The target is dephospho-CoA kinase from Bacteroidota: MKEIVCLTGGMGSGKSTVARLLLEEGFAVYNSDDRAKALMLEPAVREEVETIFGSSAYAEDGSLNRSFLSKQIFSNPNRKVQLEAIIHPAVRTDFNLWLEQAKGKVVFKESALSIELGDPTCHSILVVHCPENIRIQRIKNRNPEWSIEEISVRLASQLTDEQRLTSGAQLLDNSSTLAALKVSLHQALTKWI

The starting design is an 83-residue minibinder: HFMSIKELIEERYEELLKFVDSDDEDAFVRAMLLYFAFAPKLEQYMQKNGDDDEDDKEAIHQVMRLAKLFSIIYDDDFDDDDD

The binder lays three helices and an acidic tail against the kinase. All three helices meet target Phe74, the second also reaches target residues 153–159, and the third runs past target Ile73, Lys80 and Glu84. The tail lies among basic side chains near the target's Gly14–Ser16 segment. Every structure and binding outcome here comes from computation, and none has been measured. Each candidate is compared with the parent, the best design so far, and substitutions always refer to the binder.

The first candidate combines Tyr35→Glu, Asp79→Asn and Asp83→Glu. Tyr35 rests on target Phe74, the Asp79 backbone hydrogen-bonds to target Arg142, and Asp83 has no stable partner. Predicted affinity decreases sharply. Neither glutamate holds a contact, and Asn79 only grazes target Lys15, Asp33 and Ala112. Trading an aromatic ring for a charge beside Phe74 is a plausible cause, although the tail changes may contribute.

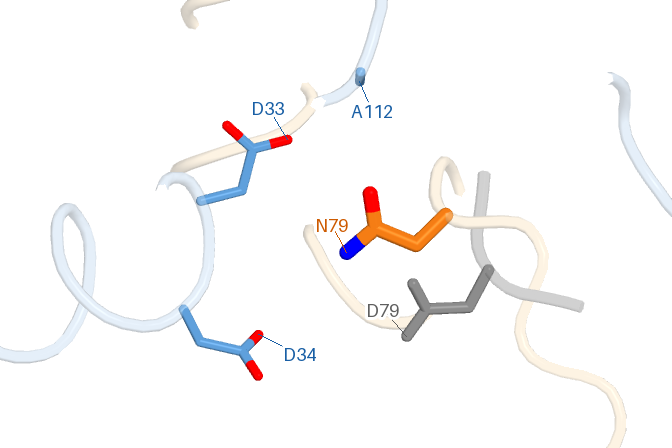
Asp79→Asn near target Asp33, Asp34 and Ala112, with the old side chain in gray, the new one in orange and target residues in blue. Each close-up shows one of several predicted models, with close polar atoms joined by dashes; the text goes by what most predictions agree on, which may be fewer bonds.

Leu16→Arg and Phe36→Arg replace a leucine that lies against target Phe74 and a phenylalanine that brushes target Ser157. The result is a large decrease in predicted affinity. No reliable bound arrangement emerges, so new contacts cannot be assigned, but a charged arginine probably suits the nonpolar cluster around Phe74 poorly.

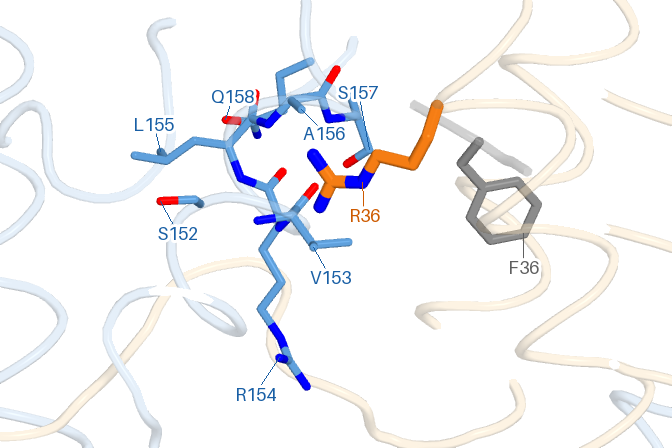
Phe36→Arg, laid onto the parent's pose beside target residues Ser152 to Gln158.

Next come Ile73→Asn and Asp80→Ser. Binder Ile73 nestles among target Arg66, Leu69, Ile73 and Leu83. Asp80 hydrogen-bonds to the target backbone at Gly14, Lys15 and Ser16, and also to Ser16's side chain and to Arg142. Predicted affinity decreases steeply, and the binder's placement becomes uncertain. Either loss could matter: asparagine is polar for a largely hydrophobic pocket, and serine lacks a carboxylate to gather backbone NH groups.

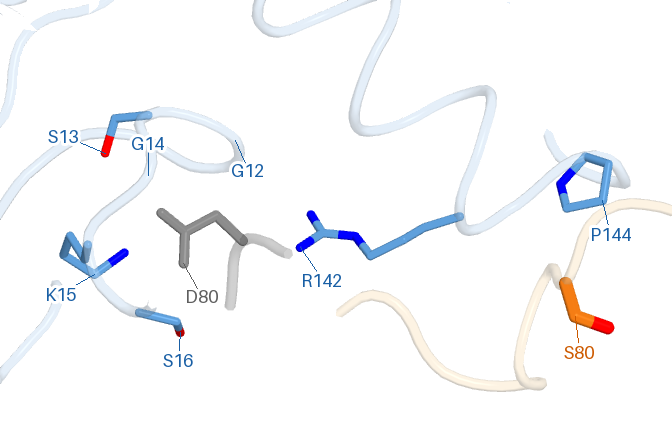
Asp80→Ser, overlaid on the parent's pose near target Gly14, Lys15, Ser16 and Arg142.

Another candidate carries Met64→Leu, Leu69→Val and Asp76→Ser. Met64 leans on target Glu116, Leu69 sits among target Ile73, Lys80, Leu83 and Glu84, and Asp76 forms a salt bridge with target Arg154. Here predicted affinity decreases greatly. Leu64 makes only glancing contact, Val69 no longer reaches Lys80 or Leu83, and Ser76 exchanges the salt bridge for a backbone hydrogen bond to target Lys37. Thinner packing may be responsible, though no single substitution can be blamed.

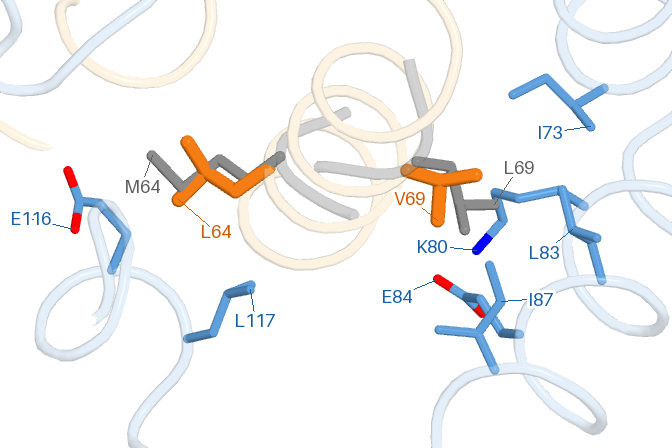
Leu69→Val and Met64→Leu with target Ile73, Lys80, Leu83, Glu84, Glu116 and Leu117.

Lys68→Tyr is paired with Tyr74→Met. Lys68 forms a salt bridge with target Asp33, hydrogen-bonds to target Ser111 and lies along target Leu113 and Leu117, while Tyr74 touches target Arg66 and Ser70. Predicted affinity increases, and this candidate becomes the parent. Tyr68 hydrogen-bonds to Asp33, keeps both leucines and adds target His88. Met74 stays against Arg66 and bonds to it through the backbone. Tyrosine seems suited to a nonpolar pocket with an acidic rim, but the credit belongs to the pair.

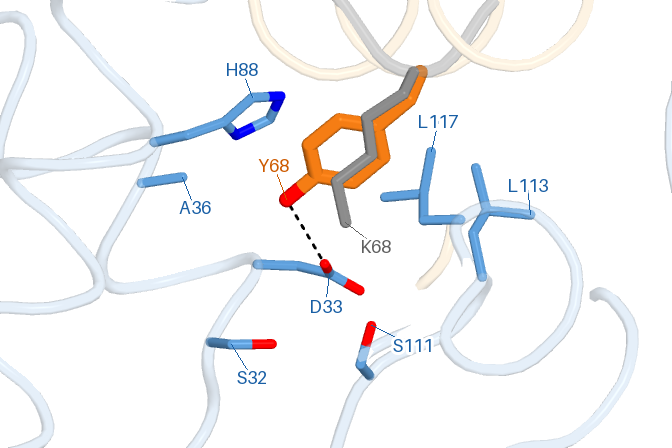
Lys68→Tyr among target Asp33, His88, Ser111, Leu113 and Leu117.

The next substitutions are Val29→Ile, Asp76→Glu and Asp81→Ser. Val29 skims target Arg154, Asp81 skims target Arg142, and the Asp76 backbone now bonds to target Lys37. Predicted affinity is essentially unchanged, so the parent stays. Glu76 keeps the backbone bond and reaches Arg154 for a salt bridge, while Ile29 and Ser81 remain peripheral. An added ion pair need not bring a net gain, perhaps because water competes for both charges.

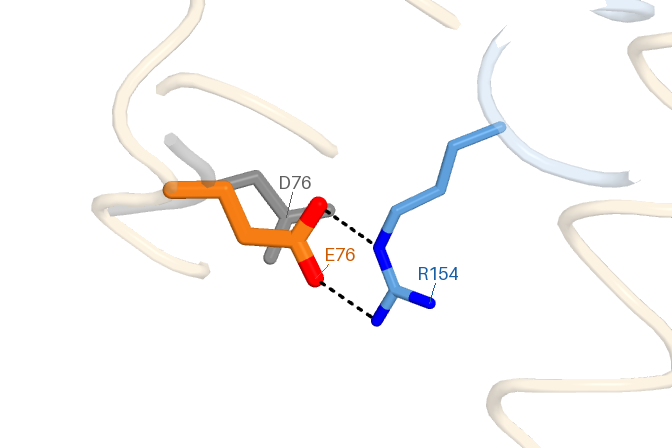
Asp76→Glu beside target Arg154.

Tyr13→Arg, His61→Phe and Phe78→Met alter separate regions. Tyr13 lies on target Phe74 and bonds to the backbone there and at Ser75. His61 lightly touches target Glu116 and Leu117, and Phe78 rests on target Ala112. Little changes in predicted affinity, and the parent is retained. Arg13 preserves both interactions with Phe74, Phe61 settles against Leu117, and Met78 makes only faint contacts. Arginine's long stem and hydrogen-bonding tip can apparently do much of this tyrosine's work.

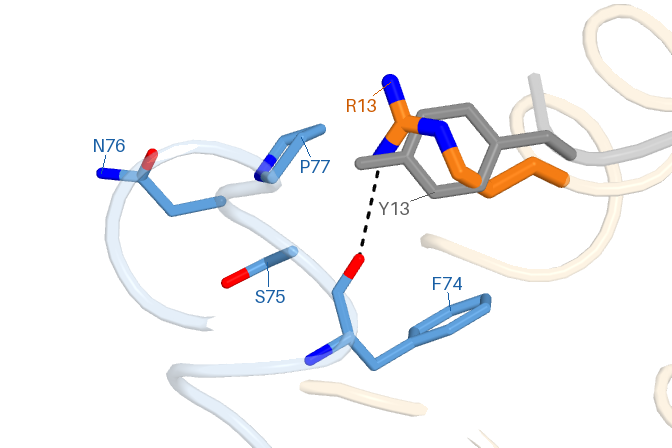
Tyr13→Arg next to target Phe74, Ser75, Asn76 and Pro77.

With Leu33→Arg and Ile72→Gly, the residues replaced are a leucine against target Val153 and Arg154 and an isoleucine against target Asp33, Ala36 and Lys37. Predicted affinity decreases drastically, and no dependable pose is found. Arg33 would bring positive charge close to Arg154, while glycine removes a packing side chain and tends to destabilize a helix. Either could explain the result.

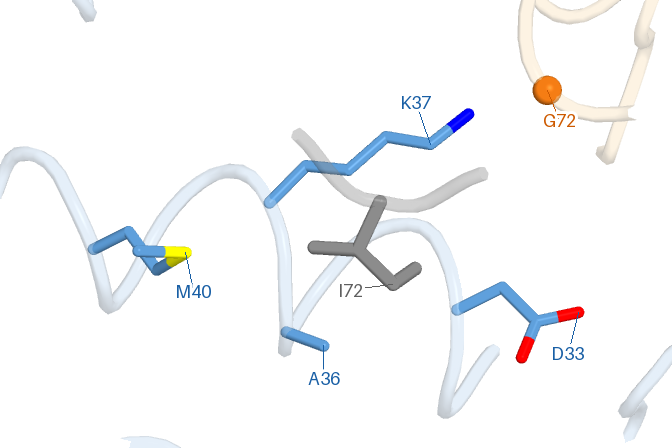
Ile72→Gly, superimposed on the parent's pose with target Asp33, Ala36, Lys37 and Met40.

Arg30→Tyr accompanies Leu69→Val. Arg30 only just reaches target Glu150, whereas Leu69 fills the space between target Ile73, Lys80, Leu83 and Glu84. Again predicted affinity decreases heavily, this time without a trustworthy complex. Both Val69 candidates thus fare badly with different companions. This suggests, without isolating the effect, that a shorter, β-branched side chain is a poor fit here.

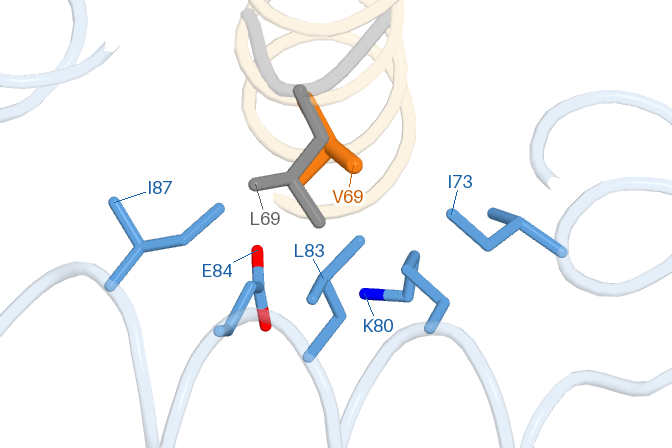
Leu69→Val amid target Ile73, Lys80, Leu83, Glu84 and Ile87.

Tyr68→Trp and Met74→Ile revisit two positions. Tyr68 bonds to target Asp33 and touches target His88, Leu113 and Leu117, while Met74 engages target Arg66. Predicted affinity decreases, and the parent stands. Trp68 still bonds to Asp33 and picks up target Ala36 and Ile87, but leaves Leu117. Ile74 keeps methionine's contacts. Elsewhere, binder Asp77 loses a salt bridge to target Arg142, so the larger ring or the branched isoleucine may be shifting the tail.

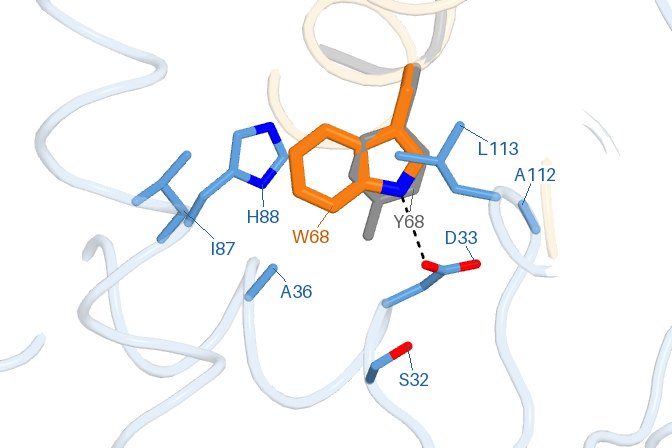
Tyr68→Trp with target Asp33, Ala36, Ile87, His88 and Leu113.

In the following candidate, Leu17→Glu joins Phe36→Tyr. Leu17 covers target Phe74 and Ser75, and Phe36 has slight contact with target Ser157. A steep decrease in predicted affinity follows. Tyr36 behaves much like phenylalanine, but Glu17 scarcely meets Phe74, and binder Tyr35 loses that ring too. A carboxylate disrupting the hydrophobic cluster is the likelier explanation.

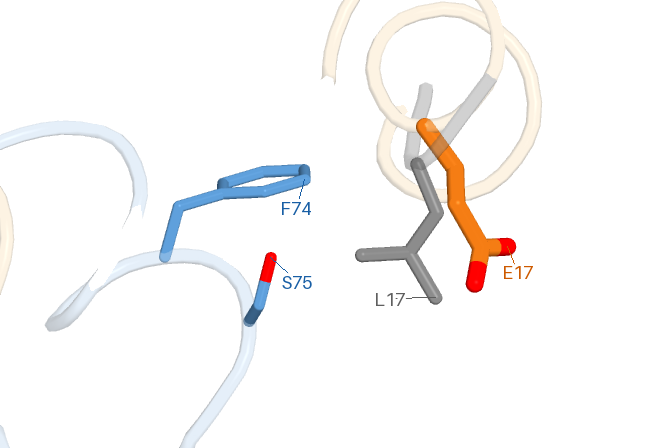
Leu17→Glu beside target Phe74 and Ser75.

Pro40→Gln, His61→Ser and Phe70→Tyr are tested together. Pro40 touches target Gln158 and Leu159 and has a backbone hydrogen bond to target Gln163. His61 grazes target Glu116 and Leu117, and Phe70 rests on target Ser70. Predicted affinity holds about level, leaving the parent in place. Gln40 and Tyr70 keep their predecessors' partners, which may explain the tolerance. Ser61 has no lasting contact, suggesting that position 61 contributes little.

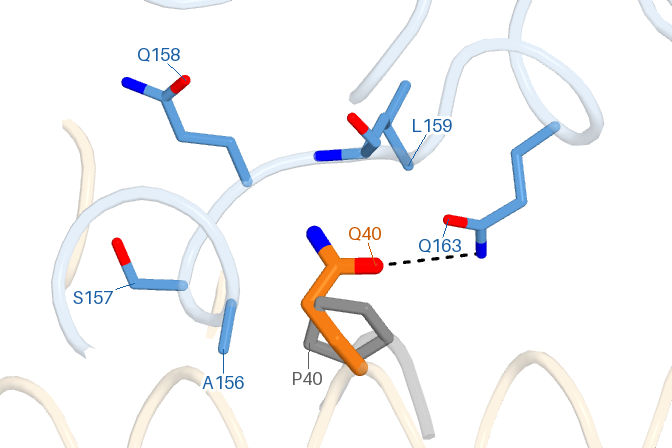
Pro40→Gln near target Ser157, Gln158, Leu159 and Gln163.

Leu34→Met and Phe78→Met replace side chains that touch target Val153 and Ala112, respectively. There is no appreciable change in predicted affinity, and neither is kept. Met34 loosens its contact with Val153, and Met78 brushes target Asp33 and Lys37. Two Met78 candidates have now matched the parent, so an aromatic ring there appears dispensable.

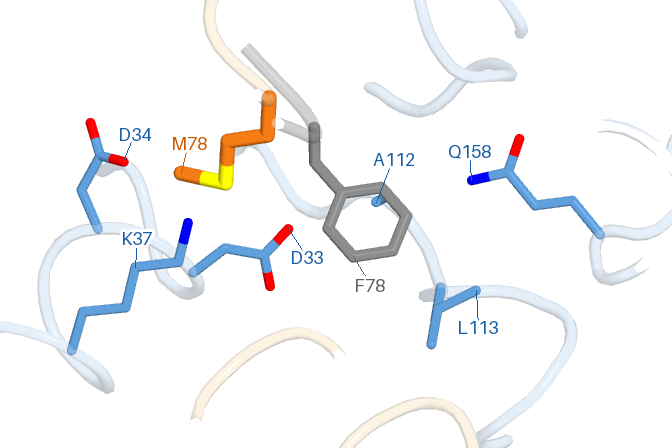
Phe78→Met with target Asp33, Lys37, Ala112 and Gln158.

Met32→Val, Gln44→Lys and Asp77→Ala come next. Met32 presses on target Phe74, Gln44 just meets target Gln163, and Asp77 pairs with target Arg142. Predicted affinity decreases sharply, with no credible docking arrangement. Valine may be too short to reach Phe74, and alanine cannot form the salt bridge, but their effects cannot be separated from each other or from that of Lys44.

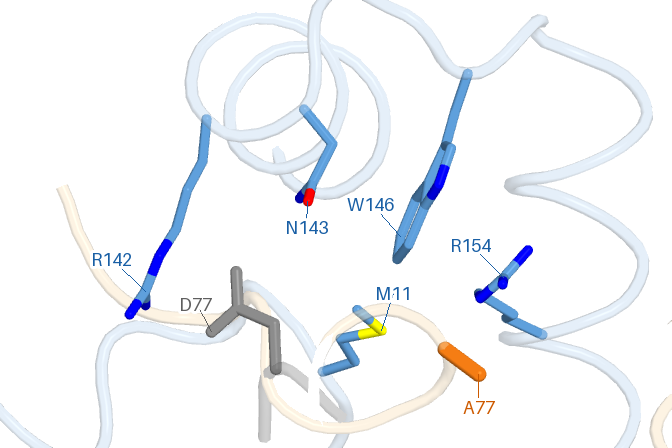
Asp77→Ala, laid onto the parent's pose near target Met11, Arg142, Trp146 and Arg154.

A further candidate contains Pro40→His, Asp76→Glu and Asp83→Asn. Pro40 contacts target Gln158, Leu159 and Gln163, the Asp76 backbone bonds to target Lys37, and Asp83 now pairs with target Arg138. Predicted affinity increases, and all three substitutions pass into the new parent. His40 keeps Gln158 and Leu159, adds packing on target Ser157 and hydrogen-bonds to its backbone. Glu76 touches target Trp146 and forms a salt bridge with target Arg154, while Asn83 has no regular partner. Since Glu76 brought no net gain in an earlier combination, His40 is an appealing explanation, though it is never tested alone.

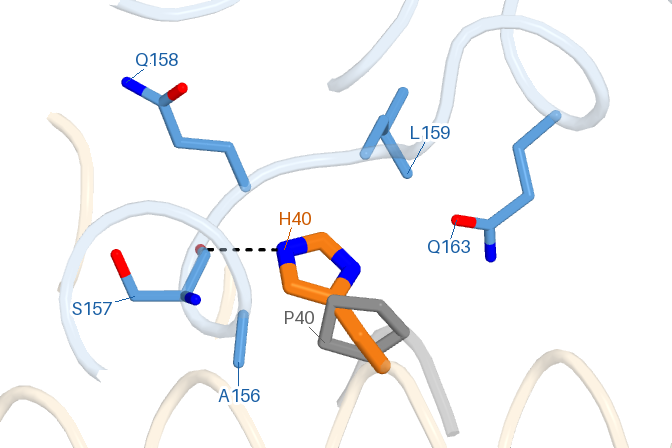
Pro40→His alongside target Ala156, Ser157, Gln158, Leu159 and Gln163.

Leu66→Tyr is combined with Ser71→Tyr. Leu66 fits between target Ile73, Phe74 and Lys80, and Ser71 lightly touches target Lys37. Predicted affinity decreases, so the parent remains. Tyr71 gains target Leu113, but Tyr66 loses target Ile73, and binder Leu17 and Phe28 lose contact with target Phe74 and Lys71, respectively. The added bulk may push the surrounding helices out of place.

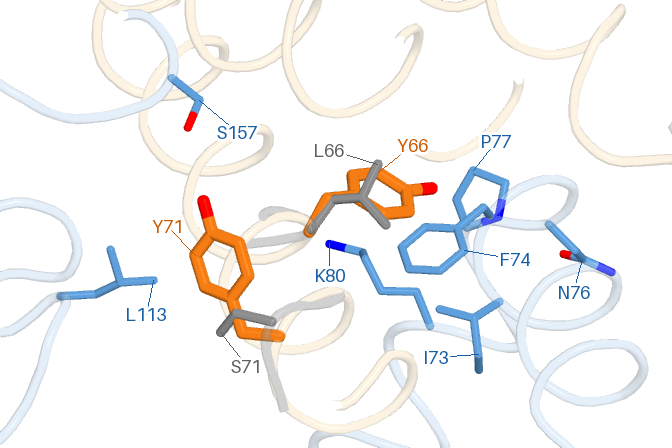
Leu66→Tyr and Ser71→Tyr with target Ile73, Phe74, Lys80 and Leu113.

The best design overall carries Pro40→His, Lys68→Tyr, Tyr74→Met, Asp76→Glu and Asp83→Asn. It has a confidently modelled interface and higher predicted affinity than the start.

Its sequence is: HFMSIKELIEERYEELLKFVDSDDEDAFVRAMLLYFAFAHKLEQYMQKNGDDDEDDKEAIHQVMRLAYLFSIIMDEDFDDDDN

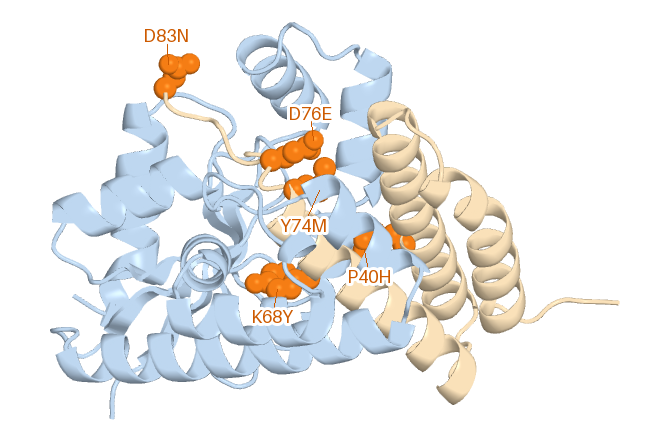
The whole final complex, with the target in pale blue, the binder in pale orange and side chains that differ from the start as orange spheres.

For this target, the predictions favor a nonpolar cradle around its Phe74, built from binder Leu16, Leu17, Val20, Phe28, Met32, Tyr35 and Leu66. On the binder's third helix, they favor leucine at 69, isoleucine at 72 and 73, and Tyr68 together with Met74, the tyrosine offering both a ring for packing and a polar tip. The second helix appears best served by leucine at 33, against target Val153, and histidine at 40, beside target Ser157. The tail should keep its carboxylates: Glu76 and Asp77 for target Arg154 and Arg142, and an aspartate for the target's Gly14–Ser16 backbone, a role that passes from Asp80 to Asp79 in the final model. Binder positions 13, 34, 61, 70 and 78 seem to tolerate some change.

Because substitutions were made in groups, these preferences are inferences. The predictions argue against placing charges within the Phe74 cradle or at binder position 33, shrinking the side chains at 32, 69 or 72, making position 73 polar, and adding bulk at 66 and 71 together or beyond tyrosine at 68.